# Side-chain replacements in a nanobody against RRP4

The target is the *Arabidopsis thaliana* homolog of RRP4, a component of the RNA-processing exosome. The site spans strands, helices and neighbouring loops.

Target sequence: MVMRKLQLPLSQTQKVRFERAIERLQSLSSSANSDASVIVTDSIPVNHDDAFLKGHGTSEVDGELLATVCGVVERVDKLVYVRTLRARYKPEVGDIVVGRVIEVAQKRWRVELNFNQDGVLMLSSMNMPDGIQRRRTSVDELNMRNIFVEHDVVCAEVRNFQHDGSLQLQARSQKYGKLEKGQLLKVDPYLVKRSKHHFHYVESLGIDLIIGCNGFIWVGEHVEVRDPMAIDDQKDEEMISSSSTGKEQSHIPLETRQTICRIGNAIRVLSNLGFTVTLEVIMETVNLSNSKNIDIHDMLGSEFHVVVAENEAERRRTKRKK

Starting nanobody: QVQLVESGGGLVQAGGSLRLSCAASGRVFSYYGMAWFRRAPGKEREFVAAISDSGEMYYYTDSVKGRFTISRDHAKNTVSLQMNSLRPEDTAVYYCAAQATWLWGYSEYDSWGQGTRVTVSA

Folding the sequences together gives this model.
């Protein structure tokens, strides 16, 4: 279950600061945006000369109609309400997604993507672990658990929609596949915008960041994408894997693990506040935590949430001047 | 660093049950992923079960699925392993382990307990 609301106790001064930051964000949003989308405390324009009925997700304060949930303003006759955005993903073909394997079935894996139905990754729709493109055999079907097992985190692309409404996934590029040694973060899909770049390498930190269109985000140690001409290296990797029983060769330095967690906590804070999650905003939030000398363990606390809200208000003010 | 103290080990007949407990000390217990490992006589330490920092993800080695249950209590700073339908091959010293900064697919643990012995007689 993803925490949707800030449930942290705020001191009186923190509450005043947070409310001031939210008021500032409301001022910037309402003056620039006629979009039907709202976040908590956004003002919903209404004609007070006409009768209207307050519906779900609205509250009237001092003669102003405010959103009490995030969503889309809908107007039906005199009724004004906020329909919450679906917490579930609305897929499009070509989307880059991150998911968790929930079932190993015959010739396919089911993948949880926060959609109405599971994603389906067929054995025929992925690169084999040896890297050789070939027809799938009955031996490959028996060895599916050597590729993915339950709980594995995977990156894939939406190929198509099945007749039953489930998503057909594919993983035929070296950039797709199993994700290890990192964190999976789950944010509401509306906090992620589709862009041309969903795979990010933060070179200065040695970190990969994959922002799935479904709101699932991966943060982990950088893994070099292998050249297709390195098929012989796949054989060496297979030999190393087969000889590695009892010993783990891969070690992640503590500094790198702490960095992954700091990025993960930044994403969690942005999600809790309902802010759009982009590489730029994530890294600004990380830098903010460092500049304020906030320990990783304290990032999920009330003070840092207030600091991030204040910073977002200032960031949007600066953007508006441009 | 977190300090870990196991308890609840002992002698039990095959088919019986035991509940192991791991008490953790530290101001940030809720931040740690937790696991149980075991070492049988003459064998290397092997993974038994793990639970994420949130408690929402957990998983088990194949030999204990359906028999063992890992759980955590954030209020008491404890992680438990309920072991049912015990078999003689479950005889081992059981270790509690903690990983600061839970990372999926990362098997190194930062802190270890001293272990508690479980003996399952035929």
């Amino acid at each position: 279950m993803v925490m949707r609301k800030l449930q942290l106790p705020l001191s009186q001064t923190q509450k005043v600061r947070f409310e001031r930051a939210i008021e500032r964000l409301q001022s910037l949003s309402s003056s620039a945006n006629s979009d039907a989308s709202v976040i908590v405390t956004d003002s919903i324009p209404v004609n007070h000369d006409d009768a209207f009925l307050k519906g779900h997700g609205t509250s009237e304060v001092d003669g102003e109609l405010l959103a009490t949930v995030c969503g889309v303003v809908e107007r039906v006759d005199k009724l004004v309400y906020v329909r919450t955005l679906r917490a579930r993903y609305k897929p499009e073909v070509g989307d880059i997604v991150v998911g968790r394997v929930i079932e190993v079935a015959q010739k396919r894996w089911r993948v949880e993507l926060n959609f109405n139905q599971d994603g389906v990754l067929m054995l025929s729709s992925m690169n084999m672990p040896d890297g050789i493109q070939r027809r799938r055999t009955s031996v490959d079907e028996l060895n599916m658990r050597n590729i993915f097992v339950e709980h594995d985190v995977v990156c894939a692309e939406v190929r198509n929609f099945q007749h039953d409404g489930s998503l057909q996934l594919q993983a035929r590029s070296q950039k797709y596949g199993k994700l290890e040694k990192g964190q999976l973060l789950k944010v509401d899909p509306y906090l992620v915008k589709r862009s041309k770049h969903h795979f990010h390498y933060v070179e200065s930190l040695g970190i990969d960041l994959i922002i799935g269109c479904n709101g699932f985000i991966w943060v982990g140690e950088h893994v070099e994408v292998r050249d297709p001409m390195a098929i012989d290296d796949q054989k060496d990797e297979e030999m190393i894997s087969s000889s590695s029983t009892g010993k783990e060769q891969s070690h992640i330095p503590l500094e790198t693990r702490q960095t992954i967690c700091r990025i993960g906590n930044a994403i969690r804070v942005l999600s809790n506040l309902g802010f759009t999650v982009t590489l730029e905003v994530i890294m600004e939030t990380v830098n903010l935590s460092n500049s304020k000398n906030i320990d990783i363990h304290d990032m999920l606390g009330s003070e840092f949430h207030v600091v991030v809200a204040e910073n977002e208000a200032e960031r949007r003010r600066t953007k508006r001047k441009k | 660093q977190v300090q870990l103290v196991e308890s609840g080990g002992g002698l039990v007949q095959a088919g019986g049950s035991l509940r192991l407990s791991c008490a953790a000390s530290g101001r940030v217990f809720s931040y740690y992923g937790m696991a149980w490992f075991r070492r049988a006589p003459g064998k290397e330490r092997e993974f038994v079960a793990a639970i994420s920092d949130s408690g929402e993800m957990y998983y088990y080695t194949d030999s204990v699925k359906g028999r063992f249950t890992i759980s955590r209590d954030h209020a008491k700073n404890t992680v438990s392993l309920q072991m049912n339908s015990l078999r003689p091959e479950d005889t081992a010293v059981y270790y509690c382990a903690a990983q600061a900064t839970w990372l999926w697919g990362y098997s190194e643990y930062d802190s270890w307990g001293q272990g508690t012995r479980v003996t399952v007689s035929a």

All structures and outcomes here are computed predictions about the interface, not measurements. Numbering is sequential and follows no antibody scheme. Each trial modifies the parent sequence, meaning the best design so far, and is compared with it.

## p.Met57Phe

Q: The binder's Met57, in CDR2, rests against target Arg100. What does phenylalanine do here?

A: Predicted affinity hardly changes, and methionine stays. The ring also meets Arg100, apparently exchanging one nonpolar contact for another.

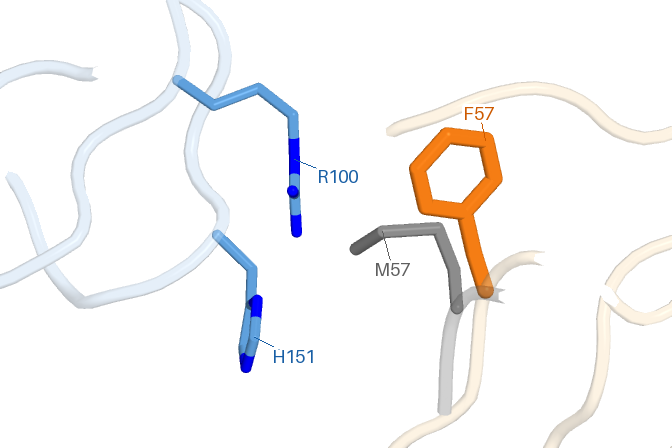
Binder p.Met57Phe, with the old side chain gray, the new one orange, and target Arg100 and His151 blue. These views use one predicted model apiece and draw its polar contacts as dashes; the text follows the consensus of the predictions, so the two can differ.

## p.Glu108Tyr

Q: Glu108, in CDR3, touches and hydrogen-bonds to target His251. How does tyrosine compare?

A: Computed binding goes down sharply, so glutamate stays. The nanobody has no reliable placement, leaving the cause uncertain; lost charge or added bulk may matter.

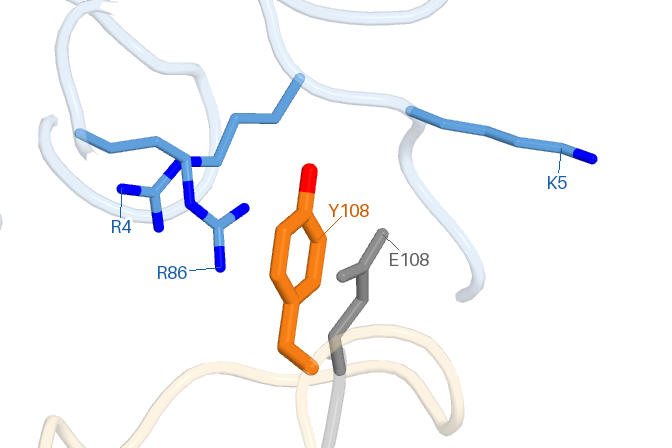
Binder p.Glu108Tyr with target Arg4, Lys5 and Arg86, the old binder overlaid on the new pose.

## p.Met57Tyr

Q: What if binder Met57, lying against target Arg100, becomes tyrosine?

A: The variant is predicted to bind more tightly and becomes the parent sequence. Tyr57 keeps the Arg100 contact and hydrogen-bonds to target Lys186. Since phenylalanine makes little difference, the hydroxyl probably supplies the benefit.

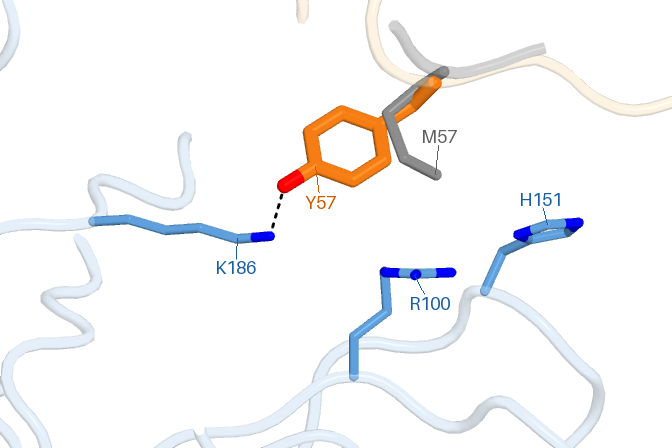
Binder p.Met57Tyr beside target Arg100, His151 and Lys186.

## p.Tyr106Phe

Q: CDR3's Tyr106 lies against target Lys181, Ile252 and Arg257 and hydrogen-bonds to the Ile252 backbone. What follows from removing its hydroxyl?

A: Predicted affinity is much lower, and tyrosine is retained. No dependable pose emerges, suggesting that the hydroxyl helps anchor the loop.

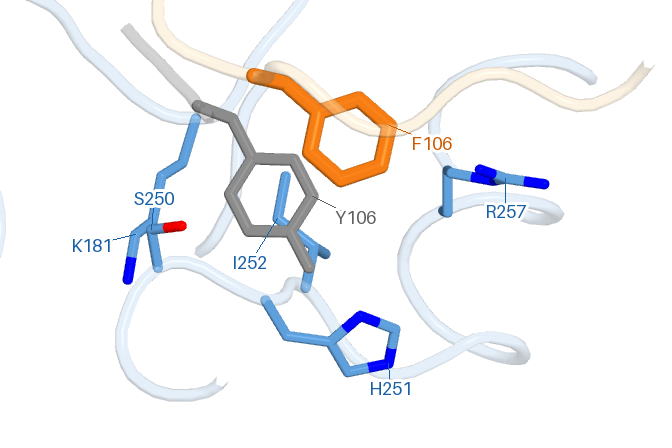
Binder p.Tyr106Phe with target Lys181, His251, Ile252 and Arg257.

## p.Tyr58Trp

Q: Tyr58, in CDR2, only grazes target His151. How does a larger ring fare?

A: It underperforms in silico and is dropped. Trp58 remains peripheral, while contacts shift elsewhere: binder Tyr31 and Tyr32 gain some, and Val28, Ala100 and Thr101 lose some. The bulk may nudge the whole nanobody.

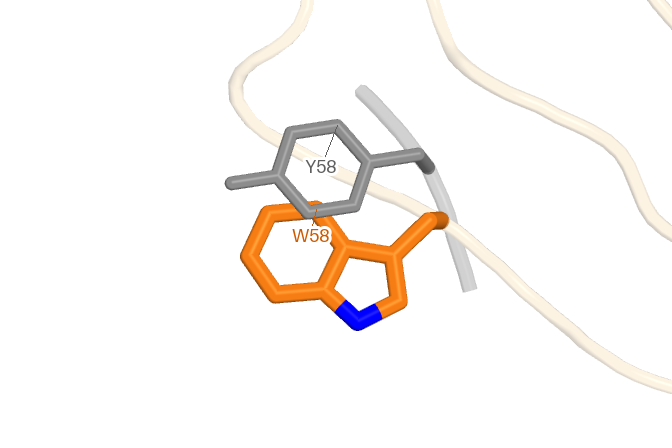
Binder p.Tyr58Trp, with no target residue close enough to draw.

## p.Tyr58Thr

Q: And if binder Tyr58, just brushing target His151, becomes threonine?

A: Computed binding goes up, and Thr58 is carried forward. The contacts are unchanged and do not explain the gain.

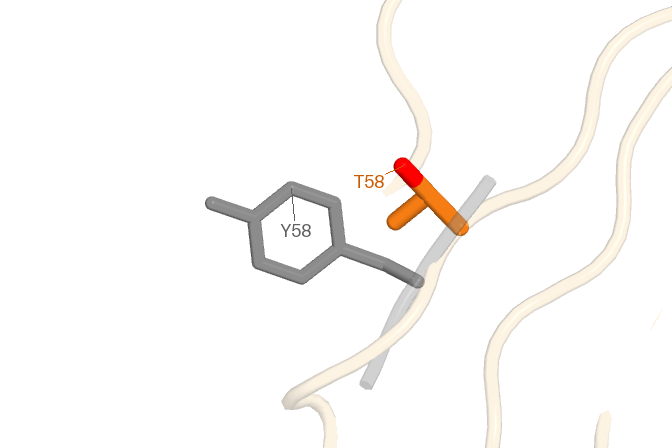
Binder p.Tyr58Thr, with the target beyond drawing range.

## p.Tyr31Asp

Q: CDR1's Tyr31 touches target Cys261 and His297, hydrogen-bonding to Asn265 and the Ile296 backbone. What happens with aspartate?

A: The design is predicted to bind far more weakly, so Tyr31 remains. The resulting pose is uncertain, but a short, charged side chain probably cannot span the helical surface that tyrosine covers.

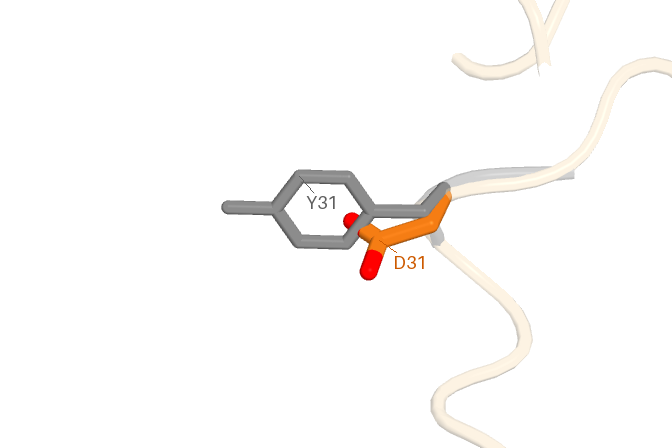
Binder p.Tyr31Asp, the old binder overlaid on the new pose, with no target residue in drawing range.

## p.Val28Thr and p.Trp104Phe

Q: CDR1's Val28 touches target His297. CDR3's Trp104 contacts target Arg100, His151, Val153, Gly182, Gln183, Leu184 and Trp218, and pairs backbone to backbone with Lys181 and Gly182. What do both replacements do together?

A: Predicted affinity is much higher, and both enter the parent sequence. Thr28 still touches His297. Phe104 keeps the backbone hydrogen bonds, while its packing narrows to Val153, Leu184 and Trp218. A smaller ring may suit this hydrophobic patch, but neither replacement can be credited alone.

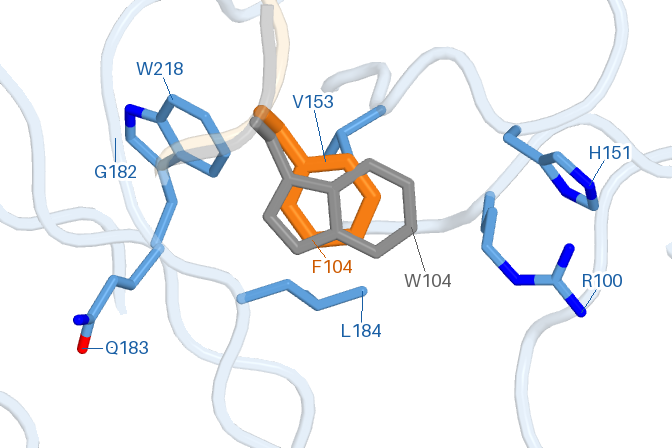
Binder p.Trp104Phe among target residues including Val153, Leu184 and Trp218.

## p.Thr101Trp

Q: Thr101, in CDR3, sits against target Arg257 and Cys261. What does tryptophan change?

A: Computed binding stays about level, so threonine remains. Trp101 additionally reaches target Leu254, Gln258, Ile296 and His297, but binder Tyr31 loses its Cys261 contact and Ile296 hydrogen bond. Gains and losses may cancel.

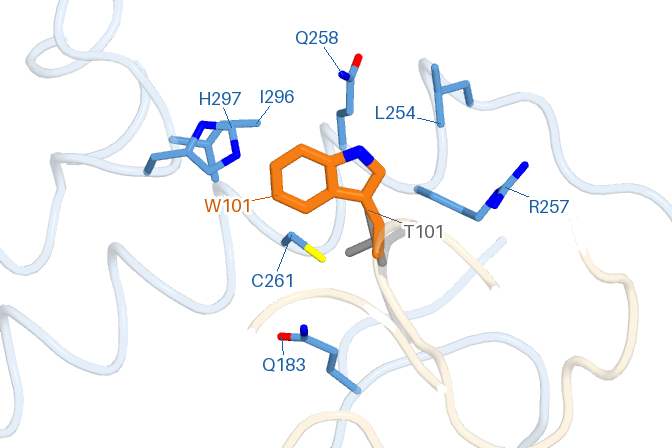
Binder p.Thr101Trp with target Leu254, Arg257, Gln258, Cys261, Ile296 and His297.

## p.Thr101Tyr

Q: How does tyrosine fare in place of binder Thr101, beside target Arg257 and Cys261?

A: It outperforms the parent sequence in silico and is kept. Tyr101 adds packing against target Leu254, Gln258 and His297, plus a hydrogen bond to His297. Binder Tyr31 again loses its Ile296 bond but keeps Cys261. A slimmer ring with a polar tip plausibly fits better than tryptophan.

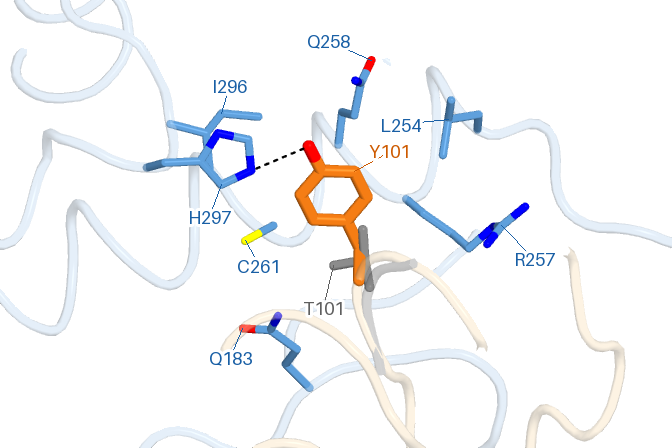
Binder p.Thr101Tyr with target Leu254, Arg257, Gln258, Cys261 and His297.

## p.Thr28His

Q: Binder Thr28 leans on target His297. What is the effect of histidine?

A: Predicted affinity is similar, and Thr28 stays. His28 meets the same partner, so this contact seems to tolerate either shape.

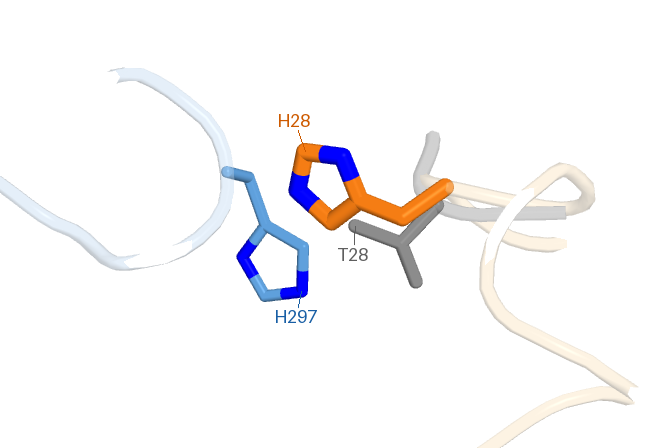
Binder p.Thr28His beside target His297.

## p.Thr58Leu

Q: Binder Thr58 scarcely reaches target His151. What does leucine do?

A: The two designs perform alike in silico, and threonine is retained. Leu58 forms a backbone hydrogen bond to His151 without evident benefit. Avoiding a bulky aromatic ring may be what matters here.

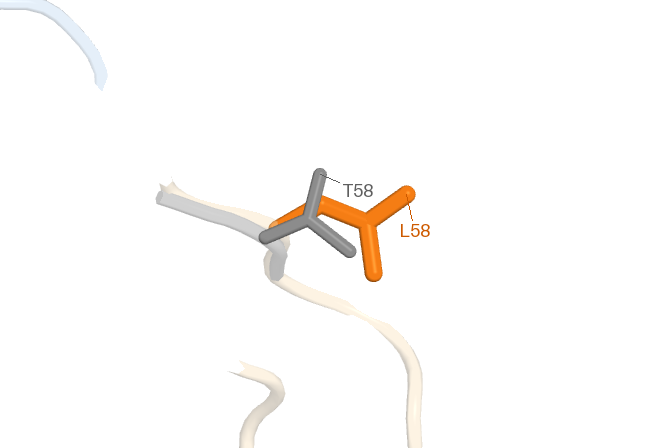
Binder p.Thr58Leu, with no target residue near enough to show.

## p.Tyr57Gln

Q: Binder Tyr57 now rests against target Arg100 and His151. How does glutamine compare?

A: Computed binding holds steady, and Tyr57 stays. Gln57 keeps only the His151 contact. Glutamine and tyrosine share a hydrogen-bonding tip that methionine and phenylalanine lack, so polarity may count for more than a ring.

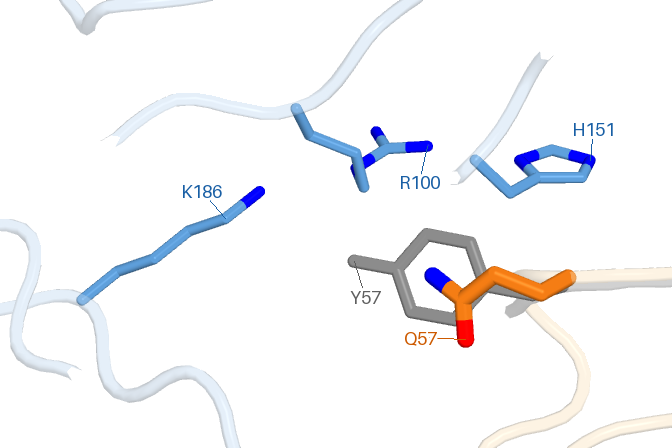
Binder p.Tyr57Gln with target Arg100, His151 and Lys186.

## p.Ala100Asp

Q: CDR3's Ala100 hydrogen-bonds through its backbone to target Arg257. What does aspartate do near this positive charge?

A: Predicted affinity is far lower, so alanine stays. No trustworthy pose is available to show why. Aspartate might crowd the loop or repel binder Asp110, which already pairs with Arg257.

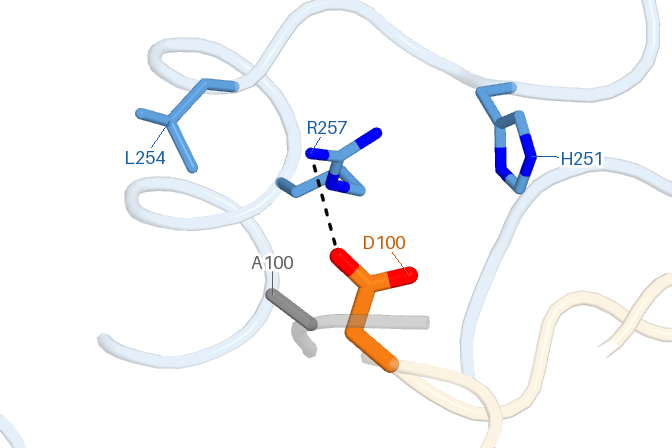
Binder p.Ala100Asp with target His251, Leu254 and Arg257.

## The resulting design

The best design carries p.Val28Thr, p.Met57Tyr, p.Tyr58Thr, p.Thr101Tyr and p.Trp104Phe. It is predicted to bind far more tightly than the start, with a confidently modelled interface.

Final sequence: QVQLVESGGGLVQAGGSLRLSCAASGRTFSYYGMAWFRRAPGKEREFVAAISDSGEYTYYTDSVKGRFTISRDHAKNTVSLQMNSLRPEDTAVYYCAAQAYWLFGYSEYDSWGQGTRVTVSA

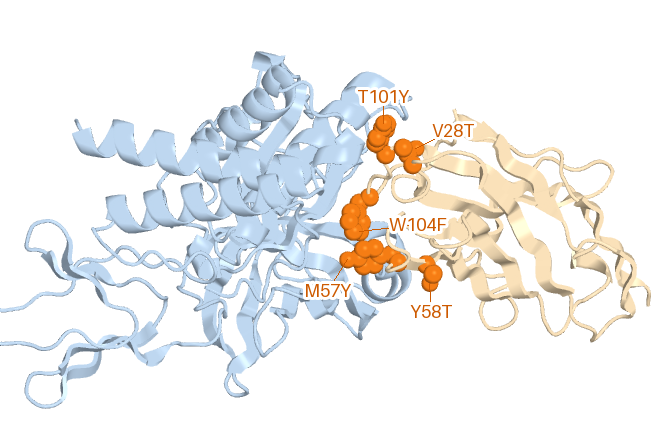
The final complex, with the target pale blue, the binder pale orange and side chains differing from the start as orange spheres.

## What RRP4 wants from a binder

The predictions favor an interface led by CDR3. On the target's strands, binder Phe104 combines hydrophobic packing with backbone pairing, while nonpolar Leu103 bridges to a helix. Binder positions 31, 101 and 106 suit tyrosine, whose ring packs while its hydroxyl can hydrogen-bond. Target Arg257 is held by the backbone of the binder's small Ala100 and a salt bridge from Asp110.

In CDR2, the predictions favor a polar tip at 57 and a nonaromatic residue at 58. They argue against aspartate at binder positions 31 or 100, removing the hydroxyl at 106, and exchanging Glu108 for tyrosine. Extra contact alone, as with tryptophan at 101, need not raise computed binding.